# Antibody mutations against a DRTGG domain-containing protein

The target is a DRTGG domain-containing protein from Spirochaetales.

Target sequence: MITIADIITSLPAHLVSAGSHAKDIQITNIIAGDLMSDILVSVDTGCLLVTGLASEQAVRTADIVCAEAVLLVNDKLPSAGMKKLAEESGMTLLATPLPMFDACVALGNILSYS

Starting antibody Fv, numbered sequentially along each chain: VH: QVQLQESGPGLVKPSETLSLTCTVSGFTEEYHSDHWVRQAPGKGLEWLGVIPPLDVTVYNTPFTSRLTISVDTSKNQFSLKLSSVTAADTAVYYCARVDGFSLAHWGQGTLVTVSS VL: EIVLTQSPDFQSVTPKEKVTITCRASQSVLFLLHWYQQKPDQSPKLLIKHASQLLSGIPSRFSGSGSGTDFTLTINSLEAEDAATYYCQQNLTLPYTFGQGTKLEIK

Computed backbone of the complex, before any changes:
Amino acid sequence: MITIADIITSLPAHLVSAGSHAKDIQITNIIAGDLMSDILVSVDTGCLLVTGLASEQAVRTADIVCAEAVLLVNDKLPSAGMKKLAEESGMTLLATPLPMFDACVALGNILSYS
Amino acid sequence: QVQLQESGPGLVKPSETLSLTCTVSGFTEEYHSDHWVRQAPGKGLEWLGVIPPLDVTVYNTPFTSRLTISVDTSKNQFSLKLSSVTAADTAVYYCARVDGFSLAHWGQGTLVTVSS
Amino acid sequence: EIVLTQSPDFQSVTPKEKVTITCRASQSVLFLLHWYQQKPDQSPKLLIKHASQLLSGIPSRFSGSGSGTDFTLTINSLEAEDAATYYCQQNLTLPYTFGQGTKLEIK
């Protein structure tokens, strides 16, 4: 399992918003996709949602599936509404310059050795 | 316009602790990763370590026993302490802050000489 | 740790010539390779991020290319002001590492 700090230090990632429990987050699983209906059928603890959807919908979906955090790929700029919803819901939000495939590979490598 | 400025003593005696502070202005993002890099005279750049958001520091391997990086968010400052210095630690010390994903913001650097 | 090896270490160049500097990584850094320029008594200045993305305000004569392990910085018509030391740097994994530097001087 890996922490938010592990992601920031082991992946080129930027912390956009920290939820109230950000230091205590432990990621054991990755859920990746841009179609939220596919994400909604995935229910698991300890997951990081990896998506290129830089909108409030991604935060709402993450909240519904109990994701520990959201990682935006492709150097996407989260909207002000997305940031505000993440703050209000306590969802930790990160961003990376990596495309989806490369981000998932990097995260998979970190998870396989932790 | 982001500005970083190193401050601290320019001369440190062998076996003592080198201590520097970096003061940051003009940066608007709440969460940031703060780095120290040094350069011995006439030599290349050497990455020393980072303090990312959430206060979990990472040091370059040769420095894990001697280096401490800390942050004071109330003053928008971060600091470096390097213990048990020798002449090999004589260098220009740079502080740097990541903007998004790159070390885009650097201080002017401060020379620290280790000499008796 | 990822070792970055630059070539050449030093090059004496004539203005208006094309200059090529290479950086080889000991393992893939994807596109997370960055180029810095450092003039005497100055801090490093980021020129190119992510292998090929030129920063705002950097002259268009500078370009970068490559991915994986092999990267190139090109100056397509050297100006006298380009005399400096150039460093590559990777930030895919910690510790971040720099190449040893390439010093360009004007003949």

All structures and binding outcomes here are computed predictions, and none has been measured.

## Mutant 1: heavy-chain D to W at 55, F to K at 101; light-chain L to H at 30

Together, these mutations are predicted to weaken binding greatly. In the starting design, heavy-chain F101 in CDR-H3 lies against target P12 to H14, D75 and A95 to P97. Heavy-chain D55 grazes target K23, and light-chain L30 rests on target D102. The mutant cannot be placed reliably. Burying a charged lysine in place of the ring may be costly, but its effect is not isolated. The start remains the working design.

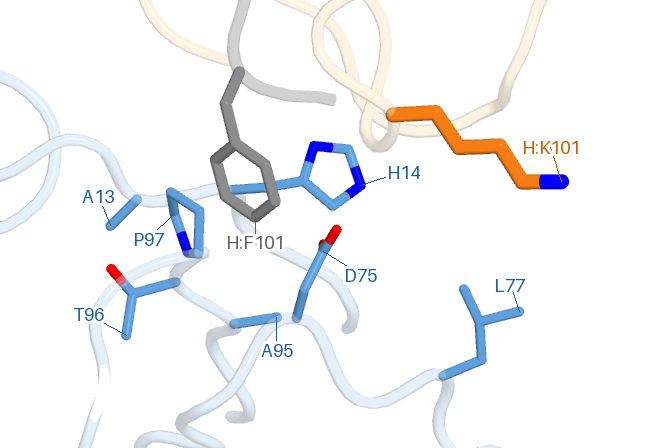
Heavy-chain F to K at position 101 is overlaid on the earlier pose near target H14, D75 and P97, with the old side chain gray, the new orange and the target blue. Throughout, dashed lines are the polar contacts of just the one model drawn; the description keeps to bonds found in a majority of the models.

## Mutant 2: light-chain L to V at 92

This variant shows poorer predicted binding. Light-chain L92 in CDR-L3 brushes target S10 and P12, while valine brushes only P12. Elsewhere, heavy-chain P52 and P53 lose their packing against target T9 and I8, as does light-chain H50 against target P97. The cost may therefore come from a wider shift in fit.

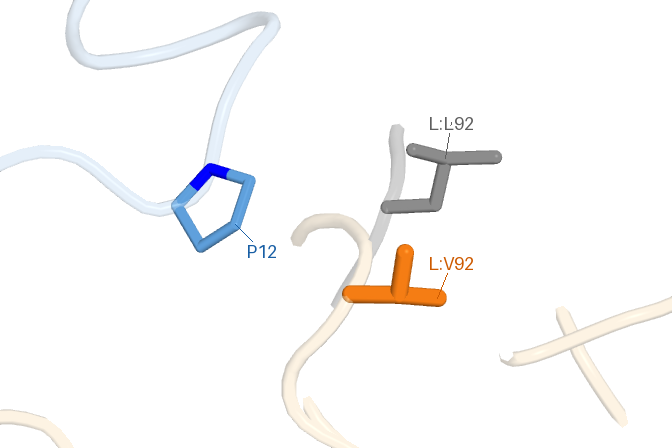
Light-chain L to V at position 92 is shown beside target P12.

## Mutant 3: heavy-chain L to F at 54, D to G at 55; light-chain L to A at 32

The computed binding call for this trio is a large loss. Heavy-chain L54 in CDR-H2 normally nestles among target I4, A22 and K23, with heavy-chain D55 alongside. Light-chain L32 in CDR-L1 meets target P12 and L98. Phenylalanine could crowd its site, glycine loosen the loop and alanine leave a gap, but there is no dependable model of the complex to check.

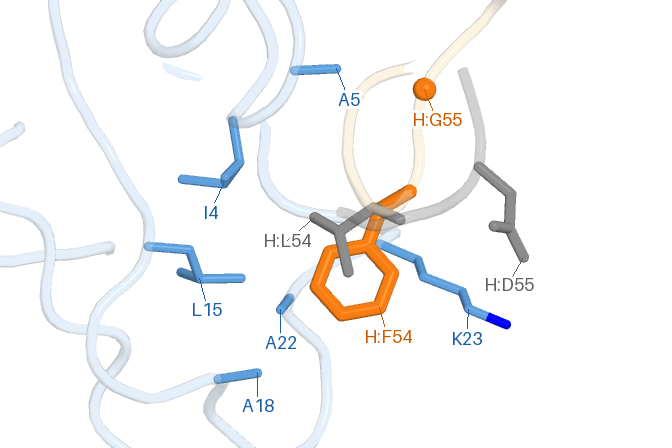
Heavy-chain L to F at position 54 and D to G at position 55 appear near target I4, A22 and K23.

## Mutant 4: heavy-chain S to I at 33, G to L at 100; light-chain Q to E at 53

These mutations are expected to weaken binding. Heavy-chain I33 skims target I8, as serine does, and also A13. Heavy-chain L100 loses glycine's faint contact with target H14, and light-chain position 53 has no consistent partner in either form. The added bulk finds little to hold, while heavy-chain P53 and F101 stop packing against target I8 and P12, respectively.

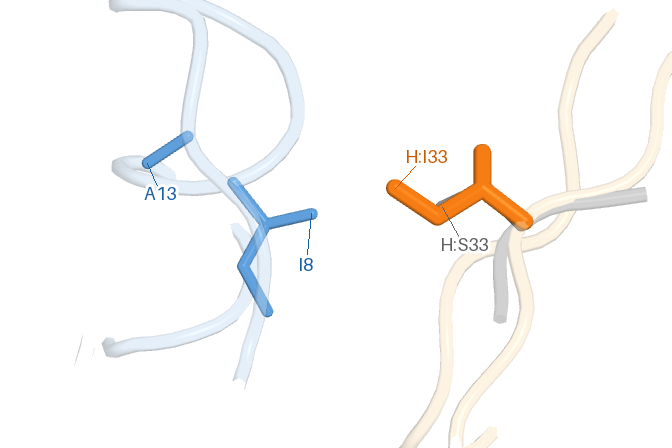
Heavy-chain S to I at position 33 is shown with target I8 and A13.

## Mutant 5: heavy-chain V to Y at 56; light-chain L to Y at 30

The double-tyrosine variant shows much poorer predicted binding. Heavy-chain Y56 in CDR-H2 sits on target A5, as valine does. Light-chain Y30 in CDR-L1 keeps the contact with target D102 and adds a hydrogen bond to it. These contacts do not explain the loss, a reminder that an extra hydrogen bond guarantees nothing.

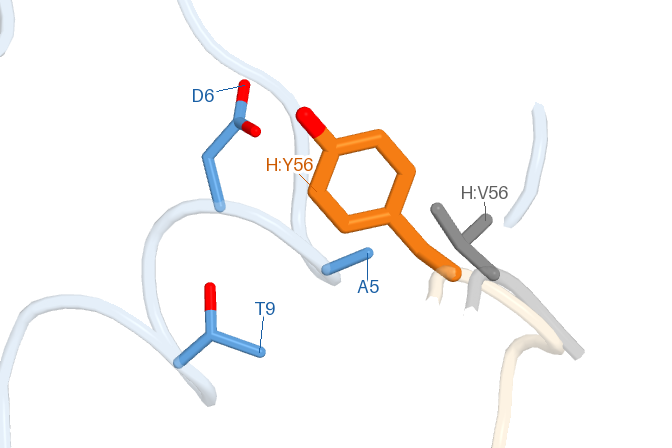
Heavy-chain V to Y at position 56 appears beside target A5, D6 and T9.

## Mutant 6: heavy-chain P to N at 53, D to S at 55

The predicted binding call for this CDR-H2 pair is a large loss. In the working design, heavy-chain P53 presses against target I8 and L15, and heavy-chain D55 lies near target K23. The mutant's placement is uncertain. Proline may both shape the loop and suit these nonpolar partners better than asparagine, though losing aspartate's charge could also matter.

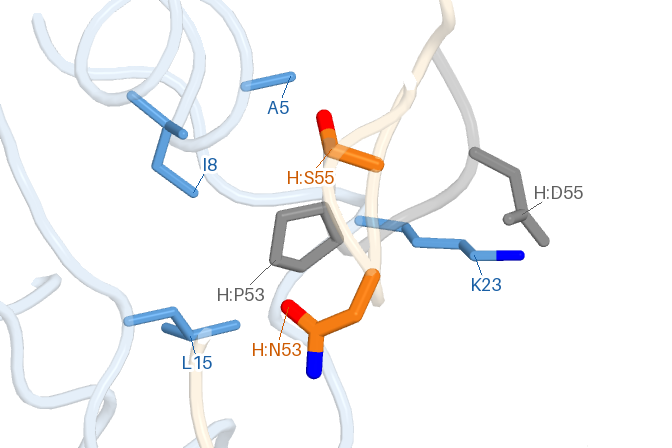
Heavy-chain P to N at position 53 and D to S at position 55 are overlaid on the earlier pose near target I8, L15 and K23.

## Mutant 7: heavy-chain Y to L at 31, F to Y at 101; light-chain L to S at 92

This combination is predicted to strengthen binding. Heavy-chain Y101 keeps most of phenylalanine's packing and adds hydrogen bonds to target H14, D75 and the backbone of A95 and T96. A ring with a polar tip plausibly suits this mixed surface.

Heavy-chain L31 in CDR-H1 covers only target L15 and S17, where tyrosine spans L15 to A18. Light-chain S92 grazes target S10 and L11 instead of S10 and P12. Heavy-chain L54 also gains target L15, and light-chain Y96 hydrogen-bonds to the backbone of target T9. No single mutation can take the credit, and all three enter the working design.

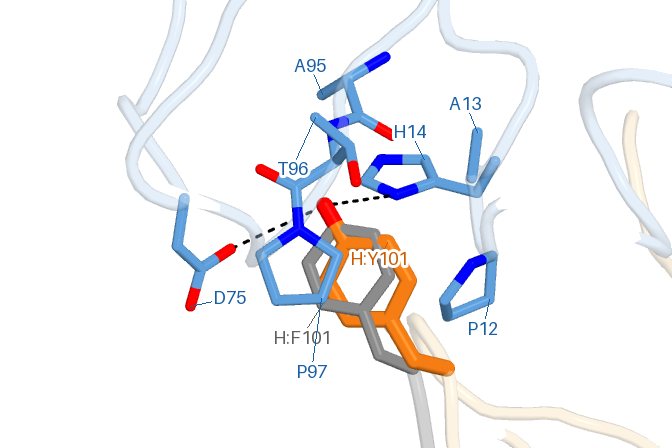
Heavy-chain F to Y at position 101 is shown among target H14, D75, A95 and T96.

## Mutant 8: heavy-chain L to V at 54; light-chain L to I at 30 and 32

This variant shows far poorer modelled binding. Beforehand, heavy-chain L54 contacts target I4, L15, A22 and K23, light-chain L30 meets target D102, and light-chain L32 meets target P12 and L98. The replacements stay hydrophobic but branch closer to the backbone, which may spoil the fit. No trustworthy pose emerges to show where.

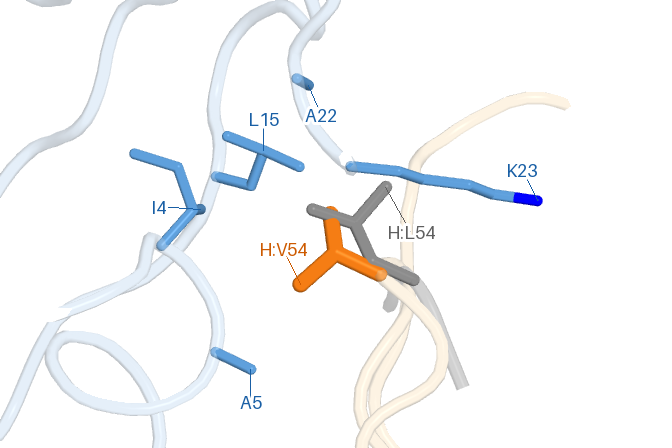
Heavy-chain L to V at position 54 appears with target I4, L15, A22 and K23.

## Mutant 9: light-chain F to N at 31

The computed binding call for this single mutation is a large loss. Light-chain F31 in CDR-L1 lies across target P97, L98 and P99, whereas asparagine only just reaches L98. This nonpolar stretch seems to need a broad hydrophobic face, which a small amide cannot supply.

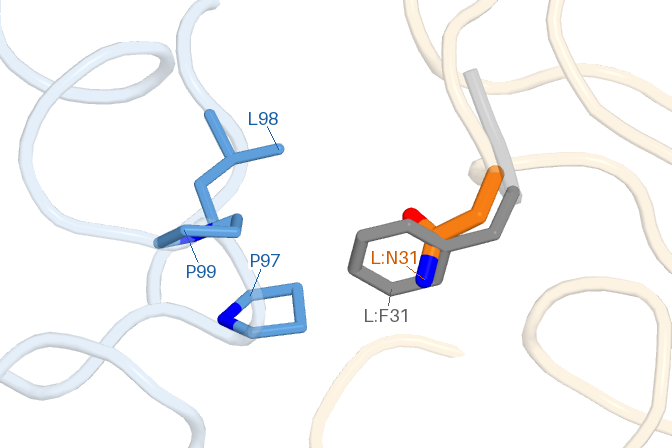
Light-chain F to N at position 31 is shown against target P97, L98 and P99.

## Mutant 10: heavy-chain L to Y at 31, Y to F at 101

Restoring these two starting residues is predicted to weaken binding. Heavy-chain Y31 regains target V16 and A18. Heavy-chain F101 stays well packed but lacks the hydrogen bonds to target H14, D75, A95 and T96. Since light-chain S92 is unchanged, the leucine and tyrosine pair appears to contribute to the working design, although their shares remain unresolved.

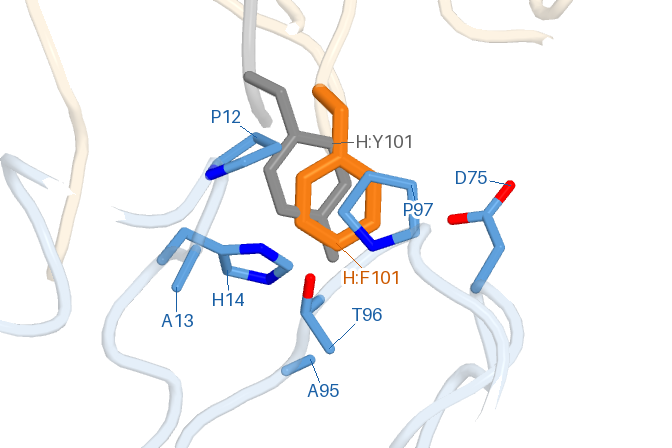
Heavy-chain Y to F at position 101 appears among target H14, D75, A95 and T96.

## Mutant 11: heavy-chain P to S at 52; light-chain L to I at 32

This variant shows better predicted binding. Heavy-chain position 52 in CDR-H2 gives up packing against target T9 for a glancing contact with I8. Light-chain position 32 moves from target P12 and L98 to P97.

Elsewhere, heavy-chain L31 gains target V16, and light-chain H50 replaces heavy-chain Y101 in hydrogen-bonding to target D75. Light-chain F31 loses its packing against target L98, and light-chain Y96 its bond to target T9. These mixed changes offer no clear explanation. Both mutations join the working design.

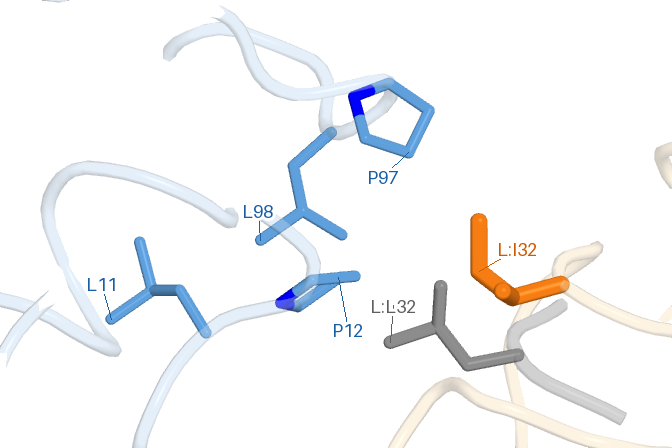
Light-chain L to I at position 32 is shown near target P12, P97 and L98.

## Mutant 12: heavy-chain P to M at 53, D to Y at 55

The modelled binding call for this pair is a large loss. In the working design, heavy-chain P53 lightly touches target L15, and heavy-chain D55 forms a salt bridge with target K23. The mutant has no reliable pose. Tyrosine cannot preserve the charge pair and methionine removes proline's backbone restraint, so either could be responsible.

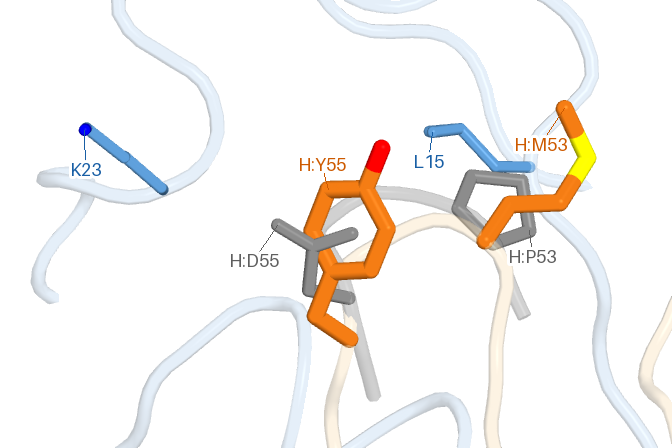
Heavy-chain P to M at position 53 and D to Y at position 55 appear beside target L15 and K23.

## Mutant 13: heavy-chain S to L at 52

This mutation is predicted to strengthen binding. Heavy-chain S52 scarcely reaches target I8, while leucine packs against it. The gain probably comes from bringing two hydrophobic side chains together, and it occurs even though light-chain H50 loses its hydrogen bond to target D75. The working design takes up the leucine.

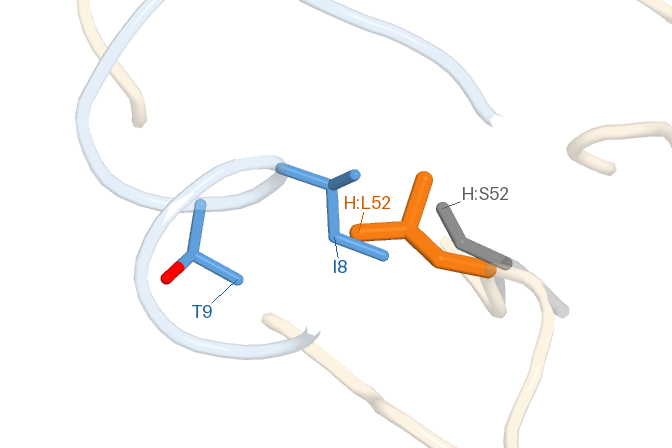
Heavy-chain S to L at position 52 is shown with target I8 and T9.

## Mutant 14: heavy-chain L to Y at 31; light-chain F to L at 31

This variant shows poorer computed binding. Heavy-chain Y31 keeps target L15 to S17 and adds A18, including a hydrogen bond to its backbone. Light-chain L31, however, loses phenylalanine's hold on target P97 to P99, although light-chain L30 picks up target L98. Given mutant 9, the missing light-chain ring is the likelier cause.

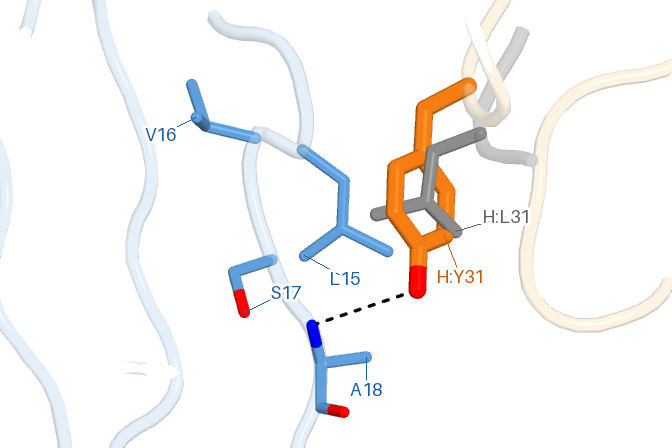
Heavy-chain L to Y at position 31 appears along target L15 to A18.

## Mutant 15: heavy-chain Y to F at 101; light-chain I to L at 32

The predicted binding call for this pair is essentially no change. Heavy-chain F101 covers much the same surface as tyrosine, without its hydrogen bonds to target H14, A95 and T96. Light-chain L32 meets target P12 and P97 as isoleucine does, while light-chain H50 loses its packing against target P97. The ring may thus matter more than its hydroxyl, unless the two mutations offset each other. The working design stays as it is.

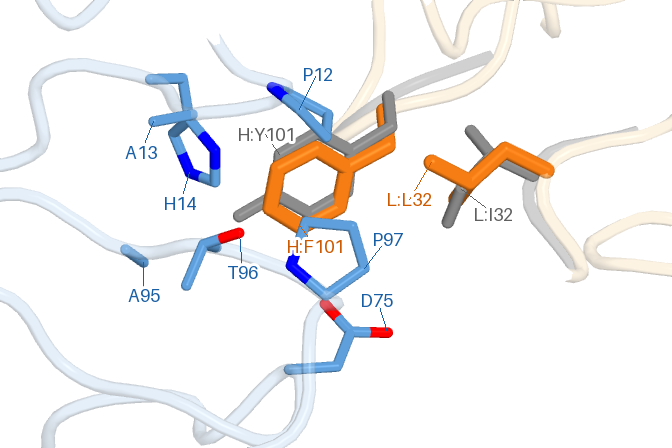
Heavy-chain Y to F at position 101 and light-chain I to L at position 32 are shown near target P12, H14, D75 and P97.

## The final design

Mutant 13 is the best overall, with a confidently modelled interface and far better predicted binding than the start. Its heavy chain carries Y to L at position 31, P to L at position 52 and F to Y at position 101. Its light chain carries L to I at position 32 and L to S at position 92.

Final sequence: VH: QVQLQESGPGLVKPSETLSLTCTVSGFTEELHSDHWVRQAPGKGLEWLGVILPLDVTVYNTPFTSRLTISVDTSKNQFSLKLSSVTAADTAVYYCARVDGYSLAHWGQGTLVTVSS VL: EIVLTQSPDFQSVTPKEKVTITCRASQSVLFILHWYQQKPDQSPKLLIKHASQLLSGIPSRFSGSGSGTDFTLTINSLEAEDAATYYCQQNSTLPYTFGQGTKLEIK

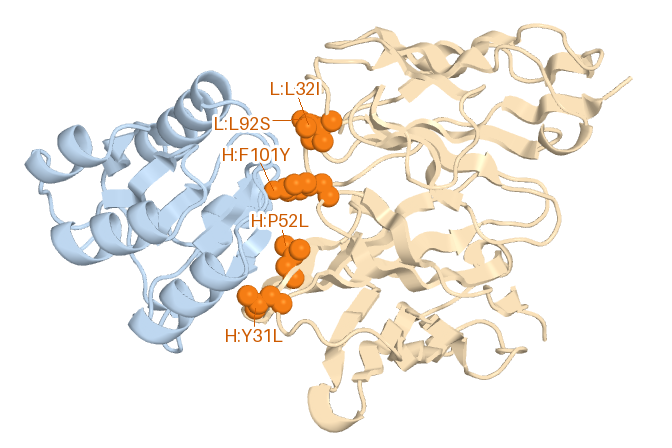
The final complex shows the target in pale blue and the binder in pale orange, with side chains that differ from the start as orange spheres.

## What this target wants from a binder

The predictions favor two aromatic anchors. Light-chain F31 covers target P97 to P99, and heavy-chain position 101 sits among target P12 to H14, D75 and A95 to P97. Tyrosine adds hydrogen bonds there, although phenylalanine does about as well when paired with light-chain L32 in the final design.

Around these anchors, they favor aliphatic side chains, most clearly heavy-chain L52 against target I8. Heavy-chain L31 along target L15 to S17, heavy-chain L54 among target I4, L15, A22 and K23, and light-chain I32 or L32 by target P12 and P97 have support only from combined mutations. The same holds for keeping heavy-chain P53 near target L15 and the acidic heavy-chain D55 opposite target K23.

The predictions argue most directly against removing the ring of light-chain F31, and they also disfavor valine at light-chain position 92. Lysine at heavy-chain position 101 and tyrosines at heavy-chain position 56 and light-chain position 30 are suspect, since each appears only in a combination with a large predicted loss.